User: The target is a bacterial nucleotidyltransferase domain-containing protein.

Target sequence: MHEKSFNSVQIFYPEFSKKHILNILSKNIHRLNEVLPLAKVILFGSYAKGRYSIESDVDLLIVYKGDRKSDVYSTVKKILRIPRLEPHIYTEGEYEEMKDTIGKMLSDGCEVIW

Starting binder: QFYYLTFEDLIYIIVVAEMLLKKLKYDADSIKSPKKREKILEERRKEYRKLRREAIRELRKLLPKPRKESDKIIEKSVEELREEMAKKQ

Backbone model:
């Protein structure tokens, strides 16, 4: 049973932390793959670099298999349920076309999720 | 030039800006060129990020609390309004 003592409890909520974001991803990424077959998922930006605050978005590159689908942004946000998620979503074909631009996005630091 | 903005006004600004960027992402689905799509989205992401940063900084000034506690209050308030507005859909 959790003991509540204000003398020994520091109020830090992990819901804005990188650790919390990675935990949400681990819970939900397989469900996303069932609906949107994933080729690549990469965390980048402030969260990947450990330099984030409540001012920061959670930047996530998502590359999926197959032809372009409609409503992918809605599907990703509903399934992942990540606070302040900023998804960058491409098909594999689009990823190849955008490879230089995406390389620049990832160049300051990134973390492979899928 | 400047109107006094309440705590609730600033929270509303953040949530409405999020909704507008979300709508742009849906509208951008119709743009076949990924280079064009990314350019438009990144321009609007920059605008949204600036607005969010400025709004949060004003919100911190309105709260007489340490920054970590203020940030938790702000994020909770944003989440509550986001949920409230989603229920009106």
């Amino acid at each position: 049973m959790h003991e509540k003592s204000f003398n020994s409890v520091q109020i830090f909520y992990p819901e804005f932390s990188k650790k919390h974001i990675l935990n949400i991803l681990s819970k939900n990424i397989h469900r996303l793959n069932e609906v949107l077959p994933l080729a690549k998922v990469i965390l980048f930006g402030s969260y990947a670099k450990g330099r984030y605050s409540i001012e920061s978005d959670v930047d996530l590159l998502i590359v999926y298999k197959g032809d372009r689908k409609s409503d992918v942004y809605s599907t990703v946000k509903k399934i992942l349920r990540i606070p302040r998620l900023e998804p960058h979503i491409y098909t594999e074909g689009e990823y190849e076309e955008m490879k230089d631009t995406i390389g620049k996005m990832l160049s300051d630091g990134c973390e492979v999720i899928w | 030039q400047f109107y006094y903005l309440t705590f609730e006004d600033l929270i509303y600004i953040i949530v409405v800006a999020e909704m507008l960027l979300k709508k742009l992402k849906y509208d951008a689905d119709s743009i076949k060129s990924p280079k064009k799509r990314e350019k438009i989205l990144e321009e609007r992401r920059k605008e949204y990020r600036k607005l969010r940063r400025e709004a949060i900084r004003e919100l911190r000034k309105l709260l007489p609390k340490p920054r970590k506690e203020s940030d938790k209050i702000i994020e909770k308030s944003v989440e509550e309004l986001r949920e409230e507005m989603a229920k009106k859909q």

Reply: Every structure and outcome here is a computational prediction, unconfirmed by experiment.

User: What do Ser30→Gln and Arg45→His do to the binder?

Reply: They are predicted to impair binding greatly. In helix 2, Arg45 forms a salt bridge with target Glu86, lies against His88 and hydrogen-bonds to the Pro87 backbone. The shorter histidine hydrogen-bonds to target Asp57 and Glu86 but loses His88 and Pro87. Gln30, in helix 1, only grazes the target, so position 45 is the likelier cause.

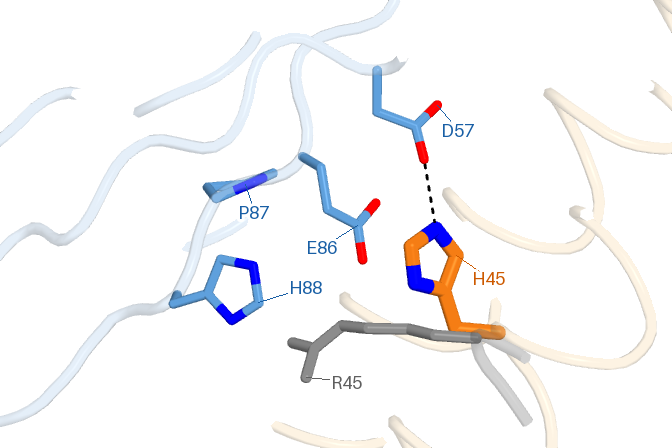
Arg45→His near target Asp57, Glu86, Pro87 and His88, with the old side chain gray, the new one orange and target residues blue. Each close-up shows one of several predicted models, with close polar atoms joined by dashes; a bond that most other predictions lack is treated as absent in the text.

User: What about Tyr26→Glu with Arg45→Trp?

Reply: The modelled interaction gets weaker. Tryptophan still covers target Glu86 and His88, but without the salt bridge or backbone hydrogen bond. Glu26, in helix 1, gives up most of tyrosine's contact with target Tyr73 and Ser74. Either loss could matter.

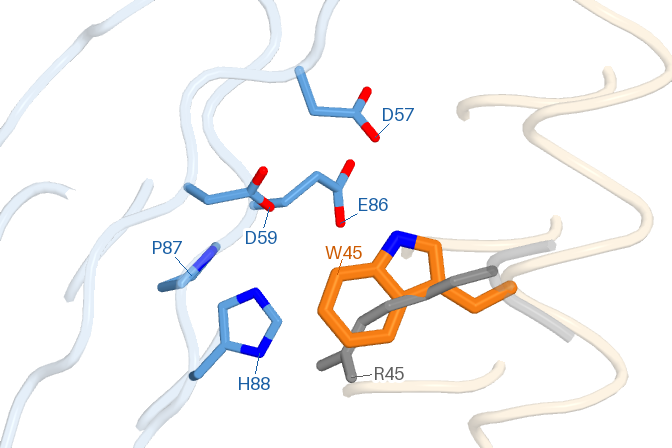
Arg45→Trp beside target Glu86, Pro87 and His88.

User: And Ala28→Glu, Arg49→Tyr and Asp71→Glu?

Reply: Predicted binding is far weaker. The binder has no reliable placement, so its new contacts cannot be read. One plausible cause is that tyrosine cannot replace the salt bridges from Arg49, in helix 2, to target Asp57 and Asp59.

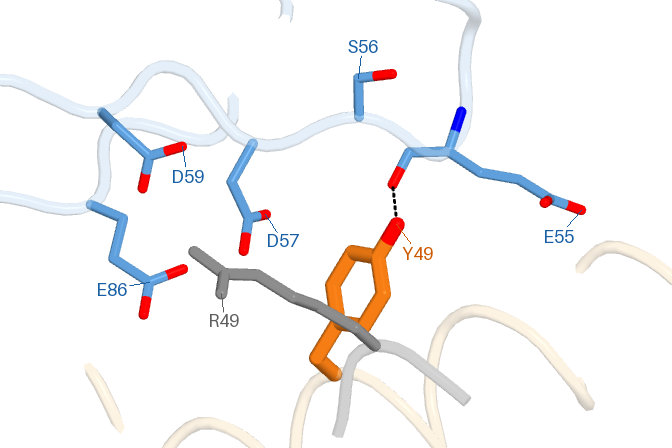
Arg49→Tyr with target Asp57 and Asp59.

User: How do Gln1→Asn, Asp29→Asn and Ser30→Lys fare?

Reply: They are predicted to improve binding, and all three enter the running best. In helix 1, Asp29 sits near the target's Asp71, another negative charge. Neutral Asn29 removes that repulsion, hydrogen-bonds to the backbone of target Lys69 and Ser70, and rests against Tyr73. This may explain the gain, since Asn1 makes no lasting contact and Lys30 only brushes target Arg68.

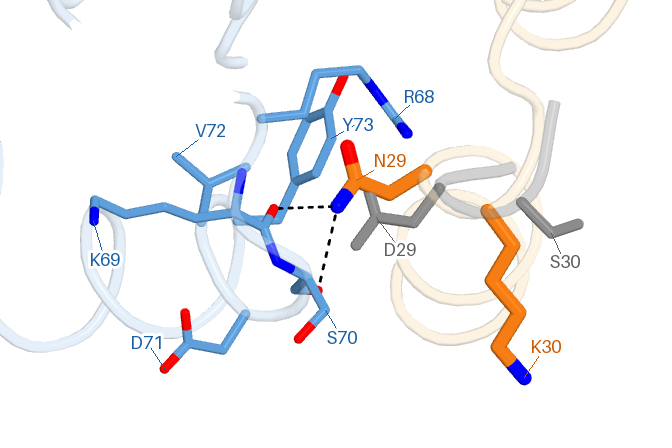
Asp29→Asn and Ser30→Lys along target Arg68 through Tyr73.

User: What follows from Arg57→Lys and Glu79→Tyr?

Reply: Predicted binding is about unchanged, so the running best stays. Lys57 loses a salt bridge to target Glu55, while position 79 in helix 3 remains out of contact. Binder Arg52 gains a bridge to target Asp57, perhaps compensating.

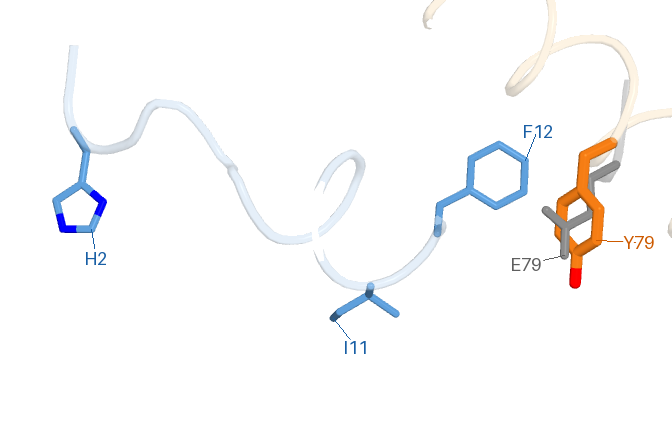
Glu79→Tyr with target His2, Ile11 and Phe12.

User: What about Arg49→His and Lys87→Trp?

Reply: This step weakens the modelled interaction. His49 hydrogen-bonds to target Asp57, but a short, mostly neutral ring is probably a poor substitute for arginine's bridges to both Asp57 and Asp59. Position 87 has no stable target contact either way.

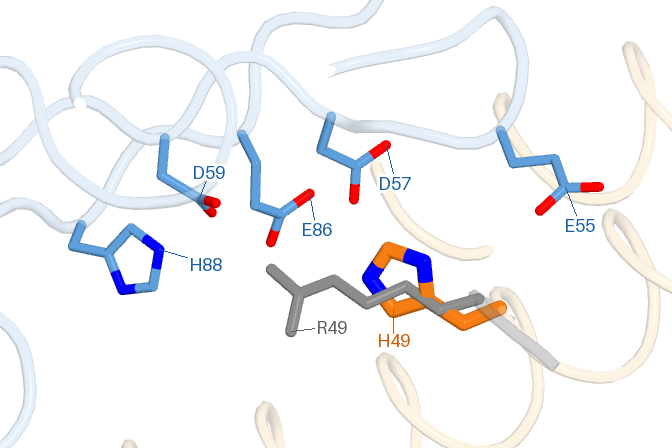
Arg49→His near target Asp57 and Asp59.

User: And Glu38→Leu, Tyr48→His and Ile56→Glu?

Reply: These helix 2 mutations are predicted to impair binding severely. Ile56 lies against target Ile54 and Glu55, and glutamate replaces that packing with a likely repulsion from Glu55. Leu38 keeps target Met98 but loses the hydrogen bond to Tyr90, while His48 loses only a faint contact. The binder also shifts, loosening its Arg45 and Arg49 contacts, so blame is hard to assign.

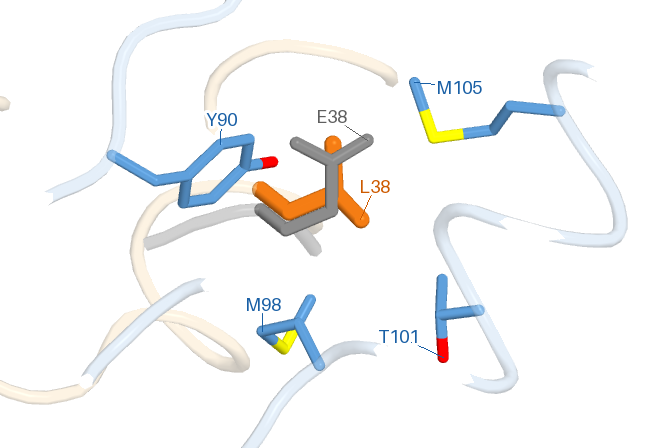
Glu38→Leu among target Tyr90, Met98, Thr101 and Met105.

User: What happens with Tyr26→Glu and Glu38→Phe?

Reply: The modelled interaction gets stronger, and both carry forward. Phe38 gives up the hydrogen bond to target Tyr90 but spreads over Met98 and Thr101, a fairly nonpolar patch that plausibly suits an aromatic ring. Position 26 now only skims the target with either residue, making phenylalanine the likelier contributor.

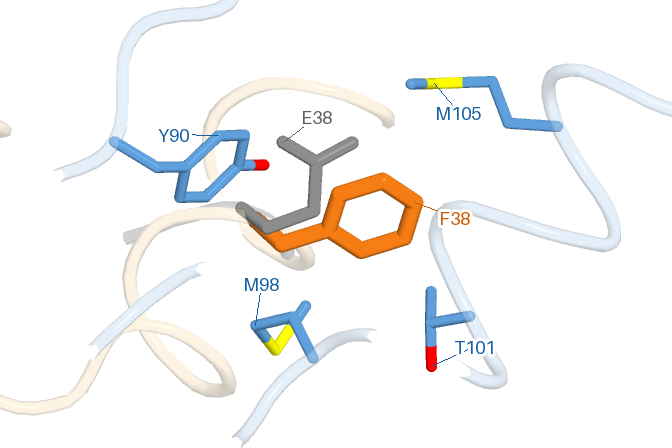
Glu38→Phe among target Tyr90, Met98, Thr101 and Met105.

User: How about Arg45→Lys and Arg49→Lys?

Reply: Together they are predicted to impair binding. Lys45 keeps the bridge to target Glu86 but loses Pro87 and His88, and Lys49 bridges to neither aspartate. Charge alone seems insufficient: arginine's longer reach and broad guanidinium group can engage several partners at once.

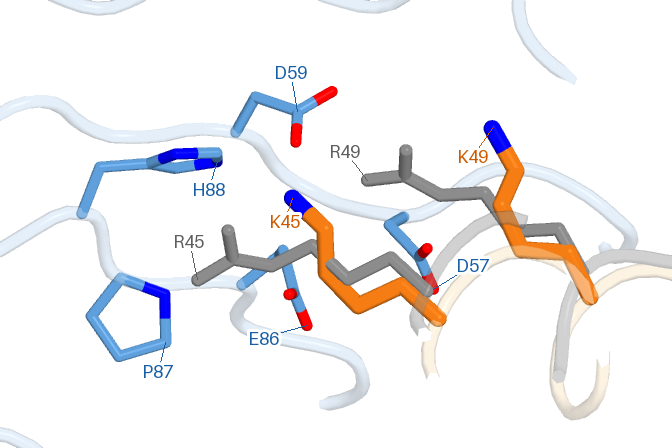
Arg45→Lys and Arg49→Lys facing target Asp57, Asp59, Glu86 and His88.

User: What do Leu21→Pro, Arg49→Ser and Arg82→Met do?

Reply: They weaken the modelled interaction. Small, neutral Ser49 loses the bridges to target Asp57 and Asp59. Positions 21 and 82 lose only marginal contacts, though proline may also strain helix 1.

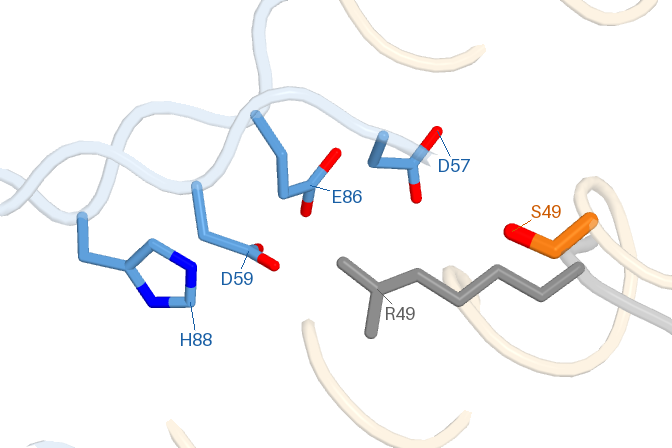
Arg49→Ser near target Asp57 and Asp59.

User: And Lys22→Asp with Arg53→Lys?

Reply: This pair is predicted to improve binding and joins the running best. In helix 1, Lys22 sits near positive target Lys77, and aspartate turns that like-charge pairing into a salt bridge, probably the main benefit. Lys53 leans on target Glu55 as arginine does, and binder Phe38 now also reaches target Met105.

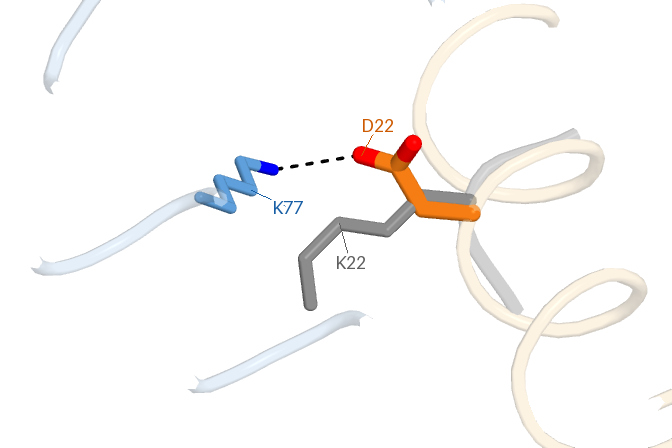
Lys22→Asp beside target Lys77.

User: What about Arg37→Ile and Asp71→Asn?

Reply: Predicted binding gets weaker. Ile37, in helix 2, loses the salt bridge to target Glu94, which may outweigh relief from the like charge of target Arg68. Binder Asn71, in helix 3, retains the contact with target Ile54.

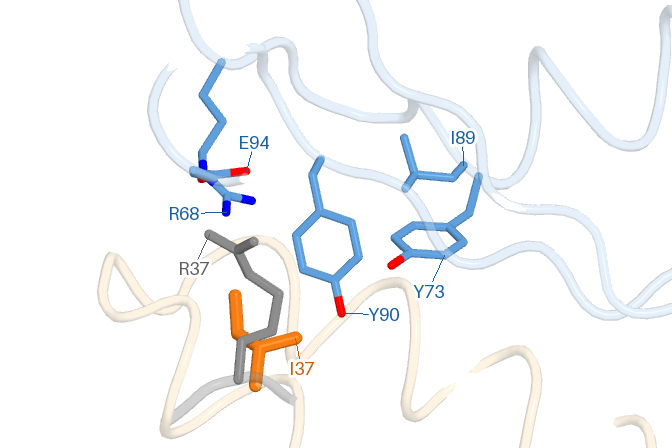
Arg37→Ile near target Arg68, Tyr90 and Glu94.

User: How do Lys35→Gln, Arg45→Lys and Arg52→Leu fare?

Reply: They are expected to impair binding. Lys45 again holds target Glu86 without Pro87 or His88. Gln35 stays against target Met98, and Leu52 touches target Glu55. Bridges from binder Arg49 to target Asp59 and binder Glu75 to target Arg84 also vanish, so the cost may be shared.

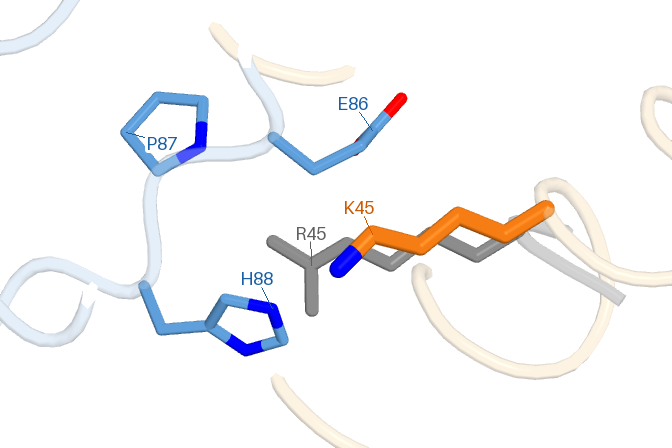
Arg45→Lys beside target Glu86, Pro87 and His88.

User: What comes of Lys25→Glu, Asn29→Asp and Arg45→Tyr?

Reply: The modelled interaction weakens. Glu25, in helix 1, trades a bridge with target Glu86 for one with Lys77. Asp29 restores the negative charge near target Asp71, and Tyr45 merely rests on target Glu86. The new bridge apparently cannot offset the losses.

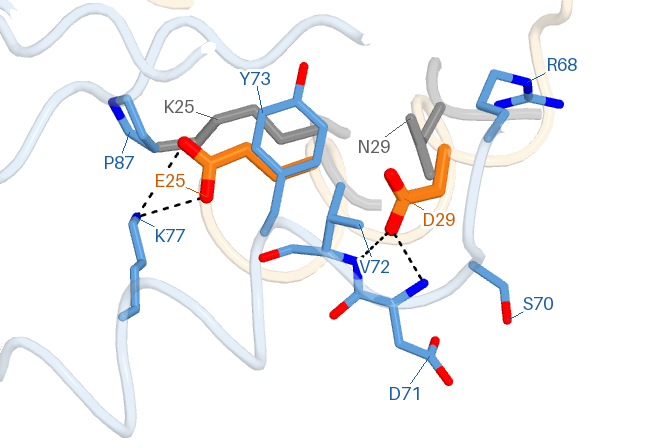
Asn29→Asp and Lys25→Glu near target Asp71, Tyr73 and Lys77.

User: And Lys68→Leu with Lys72→Tyr?

Reply: Predicted binding holds about level, and neither is kept. From helix 3, Leu68 meets target Ser8 and Phe12, while Tyr72 meets target Tyr13 and Phe16. The contacts do not explain why this extra packing brings no gain.

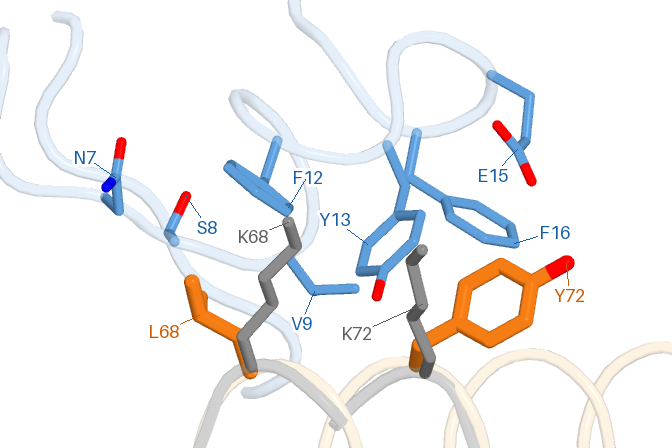
Lys68→Leu and Lys72→Tyr with target Ser8, Phe12, Tyr13 and Phe16.

User: What about Phe38→His and Arg49→Val?

Reply: This step is predicted to impair binding. The smaller, more polar His38 keeps target Met98 and Thr101 but loses Met105, and Val49 cannot bridge to the target aspartates. Both may contribute.

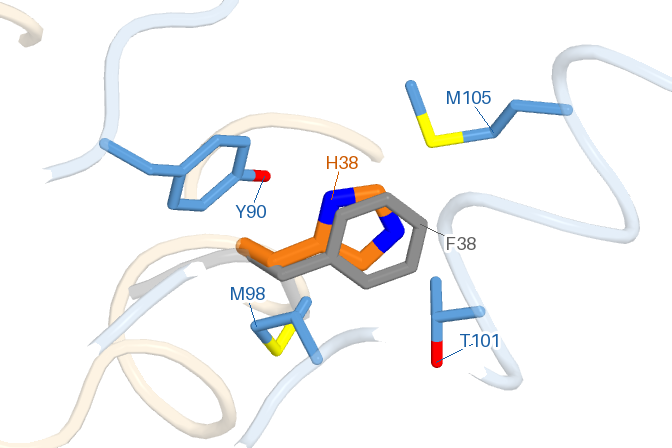
Phe38→His among target Met98, Thr101 and Met105.

User: What do Lys25→Arg and Lys72→Leu do?

Reply: The modelled interaction gets weaker. Arg25 keeps target Tyr73 and Glu86 and adds Pro87 and a hydrogen bond to the Leu85 backbone, while Leu72 settles on target Tyr13. However, the binder shifts, and its Arg45 loses the hydrogen bond to target Pro87 and packing against His88, possibly a greater cost than the additions repay.

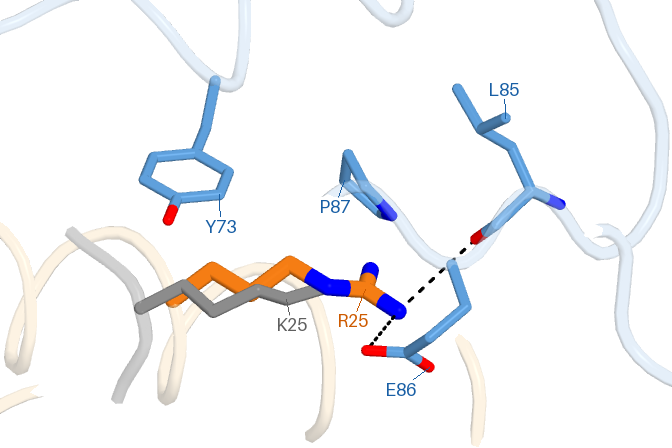
Lys25→Arg near target Tyr73, Leu85, Glu86 and Pro87.

User: Which design is best overall, and what does this target want?

Reply: The best carries Gln1→Asn, Lys22→Asp, Tyr26→Glu, Asp29→Asn, Ser30→Lys, Glu38→Phe and Arg53→Lys, and is predicted to bind far better than the start, with a confidently modelled interface.

Final binder: NFYYLTFEDLIYIIVVAEMLLDKLKEDANKIKSPKKRFKILEERRKEYRKLRKEAIRELRKLLPKPRKESDKIIEKSVEELREEMAKKQ

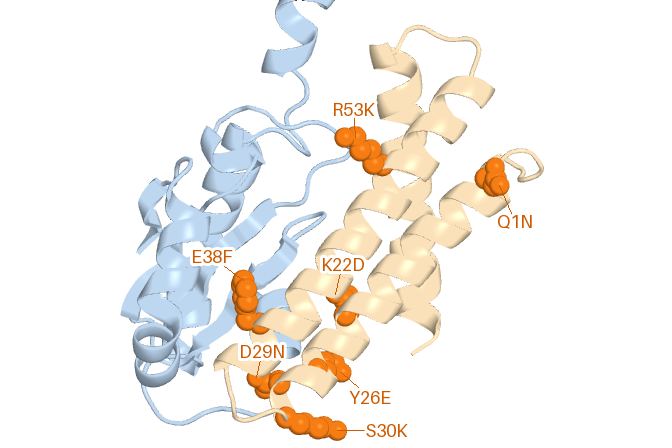
The final complex, with the target pale blue, the binder pale orange and side chains that differ from the start as orange spheres.

Because mutations come in groups, individual roles are inferred. In helix 2, the predictions favor arginine at 45 for target Glu86, Pro87 and His88, and at 49 for target Asp57 and Asp59. They also favor a nonpolar aromatic at 38 for target Met98, Thr101 and Met105, Arg37 opposite target Glu94, and hydrophobic Ile56 against target Ile54. In helix 1, they favor an acid at 22 for target Lys77, lysine at 25 for target Glu86, and a neutral amide at 29 for the target's loop backbone.

They disfavor replacing Arg45 or Arg49, even with lysine, placing acids near target Glu55 or Asp71, and adding contacts that displace Arg45. Extra packing from binder positions 68 and 72 offers no predicted benefit.